The target is a TerB family tellurite resistance protein from a Myxococcales bacterium, possibly a single domain of it. The site is a largely helical surface bordered by loops, with a mix of charged, polar and nonpolar side chains.

Target sequence: MSRKPPSTSTIQQPMTDEDRVDLGAIAFVFLACSELTDCDLSSAEMGAIVSRIHTWLPVGDEPAVERALRAAVAEYEALETAEARLDQLGAHAARLRARLNHEQRTRIITDLITIAEADGRVLDAERGFIEAAARTFEVDLCACDPRASDPRACS

The binder is a nanobody, numbered sequentially rather than by an antibody scheme, and it starts as: QVQLVESGGGLVQAGGSLRLSCTASGYSYIFDEMAWYRQAPGKERELVAAISRFRPPTYADSVKGRFTISRDNTKNTVSLQMDSLKPEDTAVYYCNARRVSGFTLTAVDFWGQGTQVTVSS

Modelled complex:
């Protein structure tokens, strides 16, 4: 990523109703990465989830992040089987794929990597989840992961 | 209100070392990128080093091998270890932090007030 000096103006856009629904889907996807691959969600992973959800918003809407995460937890817990949870994950992913552009879908993947790395290592199951998500979002995982210089990891 | 506070500047003899530190307050999330810039009298502000969440650090050619940037995301702190300092490194050093909002893809930059580094011959 090339870094250039910023312009002198800053433009903040209000969050749309569609952005609120999308934030909920993002929160569910982030939660599912940890819950479906690691039965014991660590405090470091939860902190990273909260942190990355926040960065989707313009600035300073802590209640919106809390609501989105709380709703995602409630939805995930109400689904009683792994199959039901995977089906709902698919629905959220399909929505995000349809609504987000390529740069935004790439950001979902880099956020998942950040969350998975939160406690210092990435489990094989988390890597598998991230690889499947990258395929779903049509994102080149090698372009997202600084450790993906290994050709076999990208193939 | 985000504030970046630099520390660690000062006067040092050529060949010496300094460690600059910058802590963000009023922002509890991981910035997408943090950086150090410097500006010598009569010169344009230039990038010294930058570090992002998922890419290797980048450095200006004039400081490669002598300066090391690092960040601590849990404290929103970026540091610049400056070794083998030269009089040419004399400048005001500025901390920069960049946030990119996911839904709008717009970047917002935050700047510190700067800390003076003076390297005597």

All structures and binding outcomes here are computational estimates, and none has been measured. Each step changes the parent sequence, meaning the best binder so far. The starting nanobody has no reliably modelled position on the target.

Step 1 makes Ser101Asn and Gly102Ser in CDR3, a pair predicted to be helpful. A defined pose emerges, with binder Asn101 hydrogen bonding to the backbone of target Leu57. Binder Ser102 pairs backbone to backbone with target Thr55, hydrogen bonds to Thr55 and Arg107, and nestles against both and Trp56. These polar side chains plausibly anchor the loop, though their contributions cannot be separated. This becomes the parent sequence.

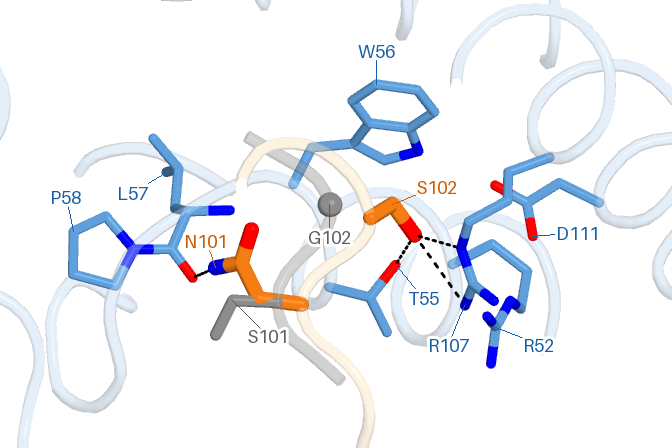
Gly102Ser and Ser101Asn near target Thr55, Trp56, Leu57 and Arg107, with old side chains gray, new ones orange and target residues blue. Throughout, dashed lines are the polar contacts of just the one model drawn; the description keeps to bonds found in a majority of the models.

Step 2 combines Ser102Gly and Phe103Leu and is computed to be unfavorable. The variant has no dependable pose. Glycine removes the serine hydroxyl and makes the backbone more flexible, while leucine replaces a ring that lay against target Met15, Asp19, Val21, Trp56, Leu100 and Gln104. Either could be responsible.

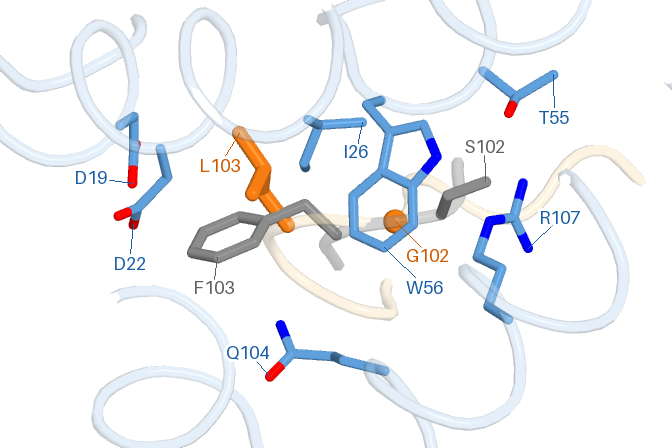
Phe103Leu and Ser102Gly beside target Asp19, Thr55, Trp56, Gln104 and Arg107.

In step 3, Arg99Leu, Val100Thr, Asn101Ser and Ser102Gly are together predicted to be harmful. In the parent, binder Arg99 hydrogen bonds to target His54 and Leu57, and binder Val100 rests on target Arg107. The variant cannot be placed with confidence, perhaps because it also undoes both changes from step 1.

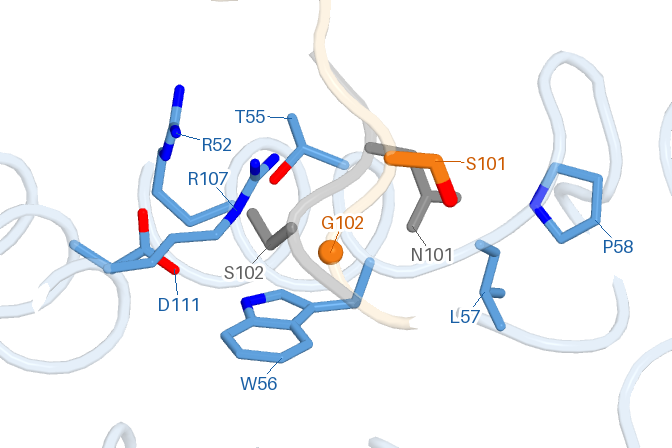
Ser102Gly and Asn101Ser with target Thr55, Trp56, Leu57 and Arg107.

Step 4 spans all three CDRs with Tyr29Ser, Asp32Glu, Arg53Ser and Ser102Leu, and is predicted to be very harmful. Binder Tyr29 had covered target Val50, Ser51 and His54, binder Asp32 had formed salt bridges with target Arg52 and Arg107, and binder Arg53 had paired with target Asp111. Leucine also cannot supply the hydroxyl of binder Ser102. The pose becomes uncertain, and no single change can be blamed.

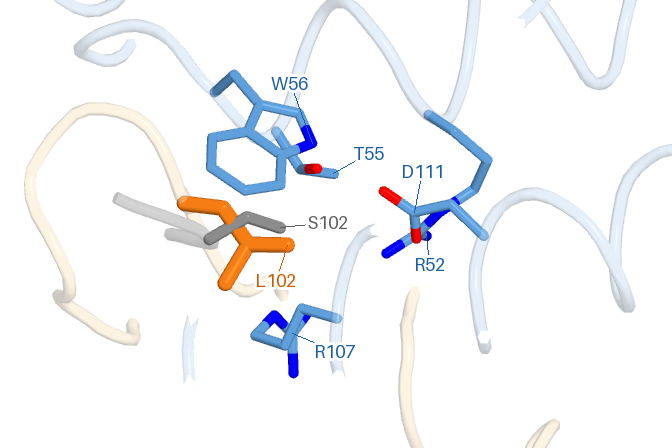
Ser102Leu laid onto the parent pose, near target Thr55, Trp56 and Arg107.

Step 5 alters CDR2 with Arg53Phe and Phe54Leu, and the computed result is strongly unfavorable. Binder Arg53 sits close to the like charges of target Arg52 and Arg107, but it also bonds to target Thr110, Asp111 and Thr114. Phenylalanine cannot make those polar links, and leucine offers target Thr110 less surface than binder Phe54 did. No clear pose remains.

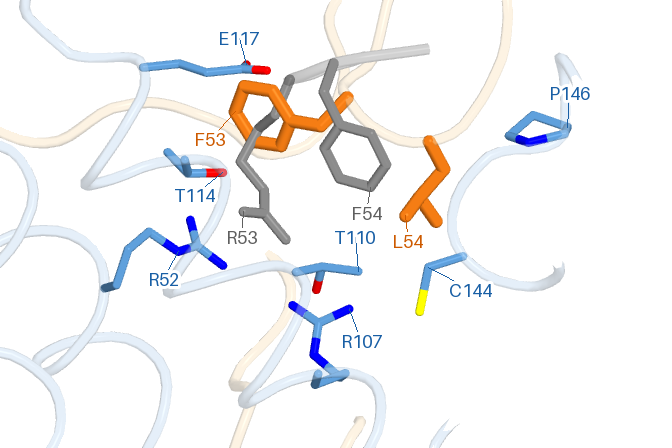
Arg53Phe and Phe54Leu superimposed on the parent pose, with target Arg52, Arg107, Thr110 and Thr114.

Val100Glu and Ser102Tyr, in step 6, are predicted to be very harmful. Glutamate might seem a good partner for target Arg107, which binder Val100 touches, yet no reliable pose forms. Tyrosine keeps a hydroxyl but carries it on a large ring, probably too bulky for the space serine occupies by target Thr55 and Trp56.

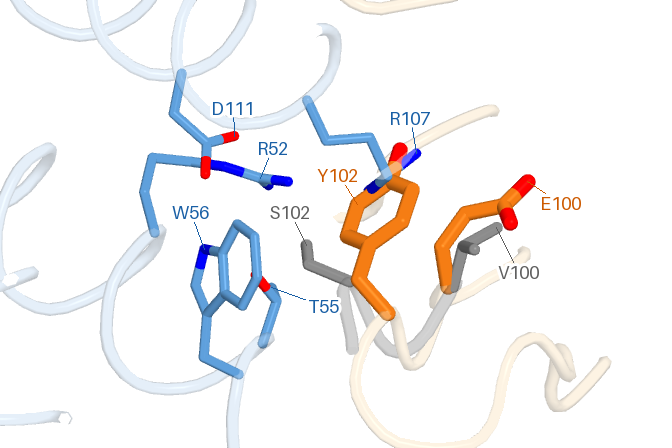
Ser102Tyr and Val100Glu on the parent pose, beside target Thr55, Trp56 and Arg107.

Step 7 introduces Arg53Ile, Ser102Gly, Leu105Pro and Val108Thr, a set computed to be strongly unfavorable. Binder positions 53 and 102 both lose their side-chain hydrogen bonding groups. Proline constrains the backbone where binder Leu105 leaned on target Glu103 and Gln104, while binder Val108 had no lasting contact to lose. The variant's placement is unresolved.

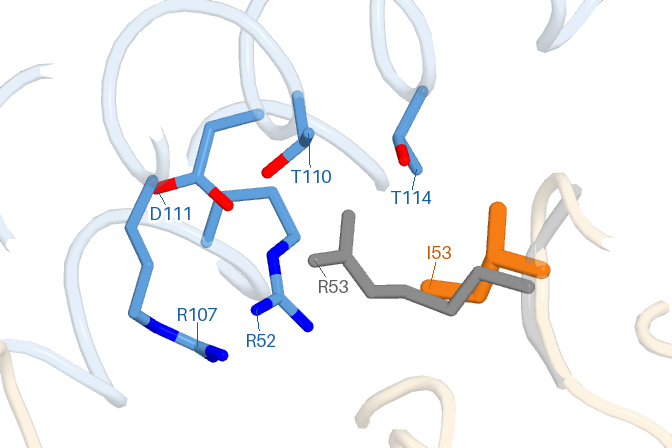
Arg53Ile laid onto the parent pose, among target Arg52, Arg107, Thr110, Asp111 and Thr114.

Step 8 pairs Asn101Ser with Ser102Asp and is predicted to be very harmful, leaving no settled pose. The shorter serine may not reach the backbone of target Leu57. Aspartate could in principle attract target Arg107, but its carboxylate cannot donate a hydrogen bond as serine does and is costly to bury.

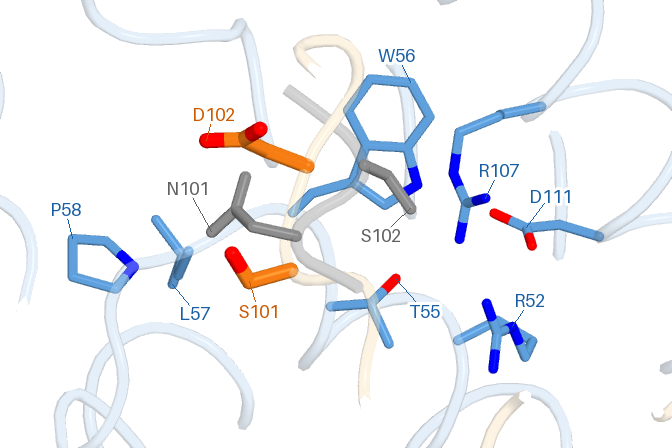
Ser102Asp and Asn101Ser overlaid on the parent pose, with target Thr55, Trp56, Leu57 and Arg107.

For step 9, Arg55Thr with Ser102Met is computed to be unfavorable, again without a trustworthy pose. Binder Arg55 only grazes target Pro146, so suspicion falls more on the long, nonpolar methionine replacing a well-connected serine. The parent sequence is still that of step 1.

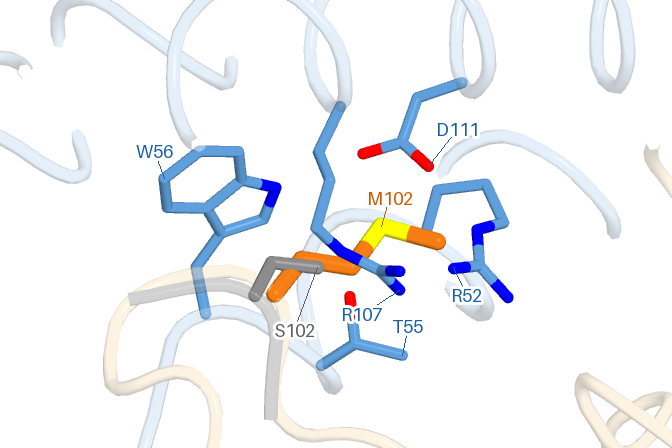
Ser102Met placed on the parent pose, near target Thr55, Trp56 and Arg107.

Step 10 makes Tyr29Ser and Phe103Leu, which are predicted to be very harmful. Two aromatic rings go at once, one from the target surface around Val50, Ser51 and His54, the other from the patch around Val21 and Trp56. Smaller side chains may cover too little to hold the binder, whose pose is no longer defined.

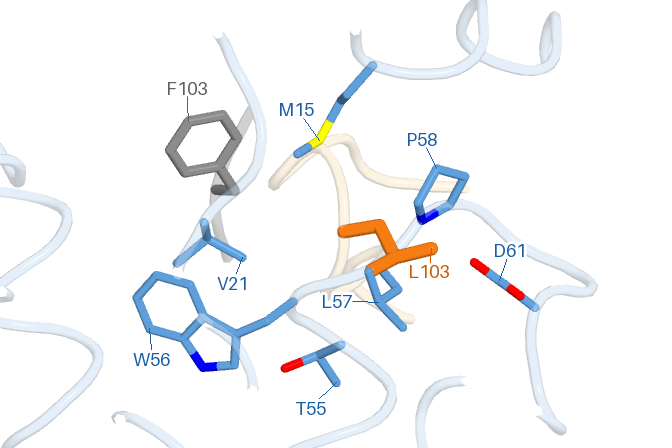
Phe103Leu laid onto the parent pose, with target Met15, Val21 and Trp56.

Step 11 reworks CDR3 with Arg99Leu, Val100Thr, Phe103Leu and Leu105Phe, and is computed to be strongly favorable. The pose shifts. Binder Leu99 gives up the arginine's hydrogen bonds and only brushes target Arg52 and Thr55, while binder Thr100 hydrogen bonds through its backbone to target Arg107. Binder Leu103 still touches target Met15, Val21 and Trp56 and keeps the backbone bond to Gln104. Binder Phe105 extends the old contact with target Glu103 and Gln104 to Arg107, and binder Arg53 no longer rests on target Arg52.

Three of these changes appeared in losing variants, so context matters: here binder Tyr29, Asn101 and Ser102 are all intact. The larger ring at 105 may complement the smaller leucine at 103, but no variant isolates it. All four enter the parent sequence.

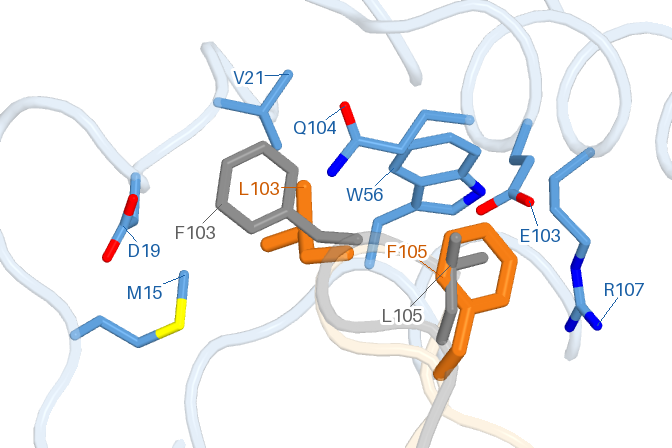
Phe103Leu and Leu105Phe with target Met15, Val21, Trp56, Glu103, Gln104 and Arg107.

In step 12, Ser28Lys, Ile30Asn, Thr100Asp and Leu103Phe are predicted to be very harmful. Binder Ser28 had only skimmed target Ser51, but binder Ile30 had fitted against target Ala48, Ser51 and Thr114, a contact that polar asparagine probably suits less well. An acid at binder position 100 again accompanies an uncertain pose, and the restored phenylalanine may not fit the shifted loop.

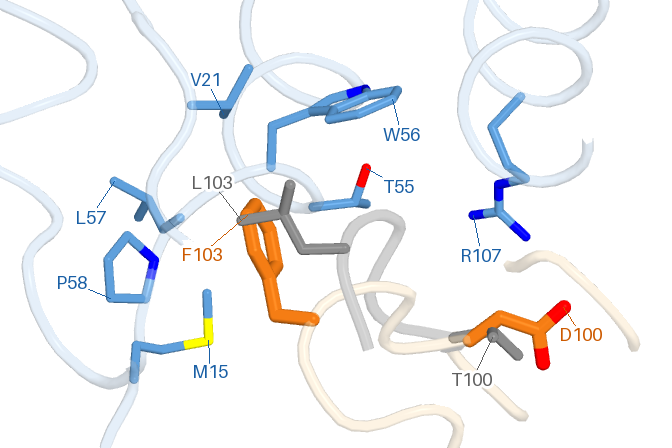
Leu103Phe and Thr100Asp on the parent pose, near target Val21, Trp56 and Arg107.

Step 13 makes Arg53Ser and Pro56Thr in CDR2, and the prediction is that they are helpful. Binder Ser53 gives up the bonds to target Thr110 and Asp111 but still hydrogen bonds to Thr114, and it removes a positive charge from beside target Arg52 and Arg107. Binder Thr56 hydrogen bonds to target Asp145 and Arg147, where proline had no stable contact. As the pose shifts, binder Phe54 gains a backbone bond to target Arg147 and binder Tyr29 picks up contact with target Ser51.

Less repulsion and new polar links may both contribute. Arg53Ser was also in step 4, whose loss may therefore reflect its other changes. This variant becomes the parent sequence.

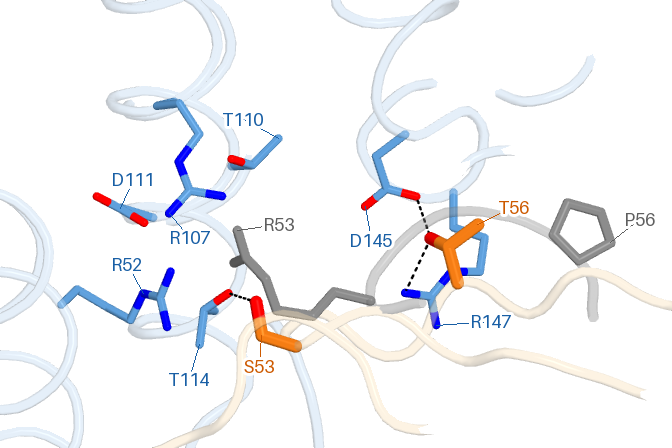
Arg53Ser and Pro56Thr with target Arg52, Arg107, Asp111, Thr114, Asp145 and Arg147.

Ile30Phe and Arg98Tyr make up step 14, which is computed to be strongly unfavorable. Binder Phe30 touches the same target residues as isoleucine but loses the backbone bond to Arg52, and binder Asn101 loses its bond to the backbone of target Thr55. Binder Tyr98 adds contact with target Arg3 and Pro6, where arginine had none that persisted. The ring at 30 may fit poorly, though these modest differences do not fully explain so large a drop.

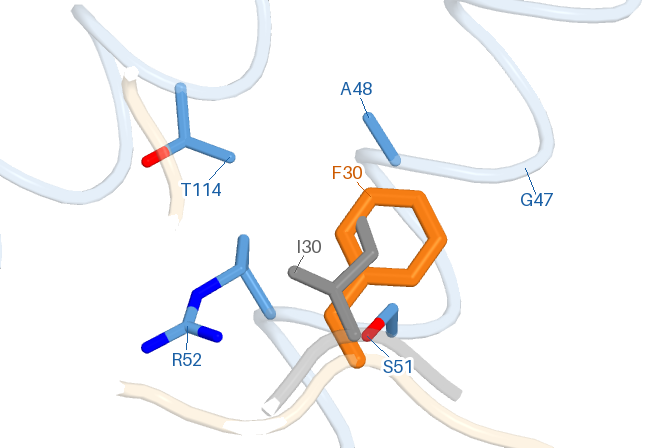
Ile30Phe beside target Ala48, Ser51, Arg52 and Thr114.

Step 15 brings Asp32Leu, Glu33Leu, Phe54Ile and Thr104Val, together predicted to be very harmful. Binder Glu33 and Thr104 had no consistent target contacts. The likelier causes are the loss of binder Asp32's salt bridges to target Arg52 and Arg107, and of binder Phe54's ring against target Thr110, Ile113 and Asp145. No convincing pose survives.

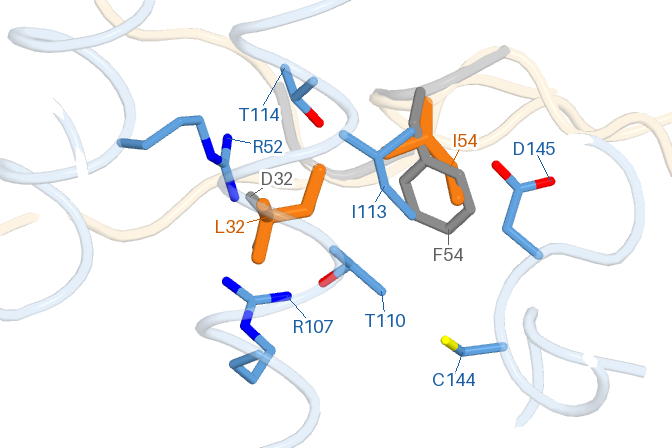
Phe54Ile and Asp32Leu laid onto the parent pose, with target Arg52, Arg107, Thr110, Ile113 and Asp145.

The best design is that of step 13, carrying Arg53Ser, Pro56Thr, Arg99Leu, Val100Thr, Ser101Asn, Gly102Ser, Phe103Leu and Leu105Phe. It is predicted to be far better than the start, although its modelled interface is only moderately confident.

Final sequence: QVQLVESGGGLVQAGGSLRLSCTASGYSYIFDEMAWYRQAPGKERELVAAISSFRTPTYADSVKGRFTISRDNTKNTVSLQMDSLKPEDTAVYYCNARLTNSLTFTAVDFWGQGTQVTVSS

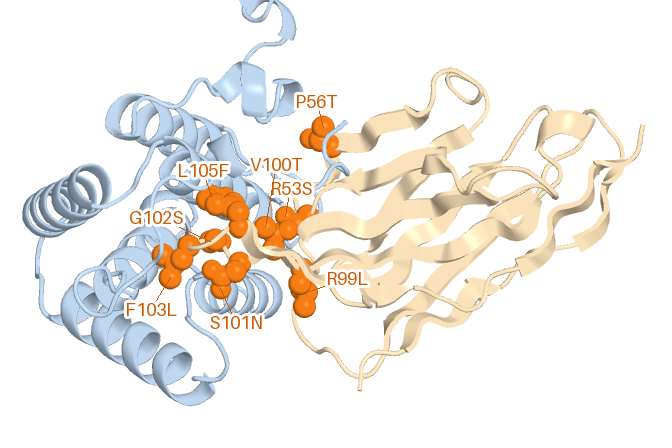
The final complex, with the target pale blue, the binder pale orange and side chains that differ from the start as orange spheres.

The predictions favor a CDR3 anchored by polar residues: binder Asn101 reaching the backbone of target Thr55 and Leu57, and a small, neutral Ser102 among target Thr55, Trp56 and Arg107. Nonpolar side chains follow, with binder Leu103 on target Val21 and Trp56 and binder Phe105 over target Glu103, Gln104 and Arg107. In CDR1, they favor an aromatic Tyr29 along target Val50, Ser51 and His54, a branched Ile30 by target Ala48, and an acidic Asp32 facing target Arg52 and Arg107. In CDR2, they favor small hydroxyl side chains at 53 and 56, bonding to target Thr114 and to Asp145 and Arg147 respectively. Between them, binder Phe54 covers target Thr110 and Ile113, and binder Arg55 forms a salt bridge with target Glu117.

Since every step changes several residues, these preferences are inferences. On that basis, the predictions argue against replacing binder Ser102, putting an acid at 100 or a nonpolar side chain at 53, stripping the rings from 29 and 54, or giving up Ile30 or Asp32.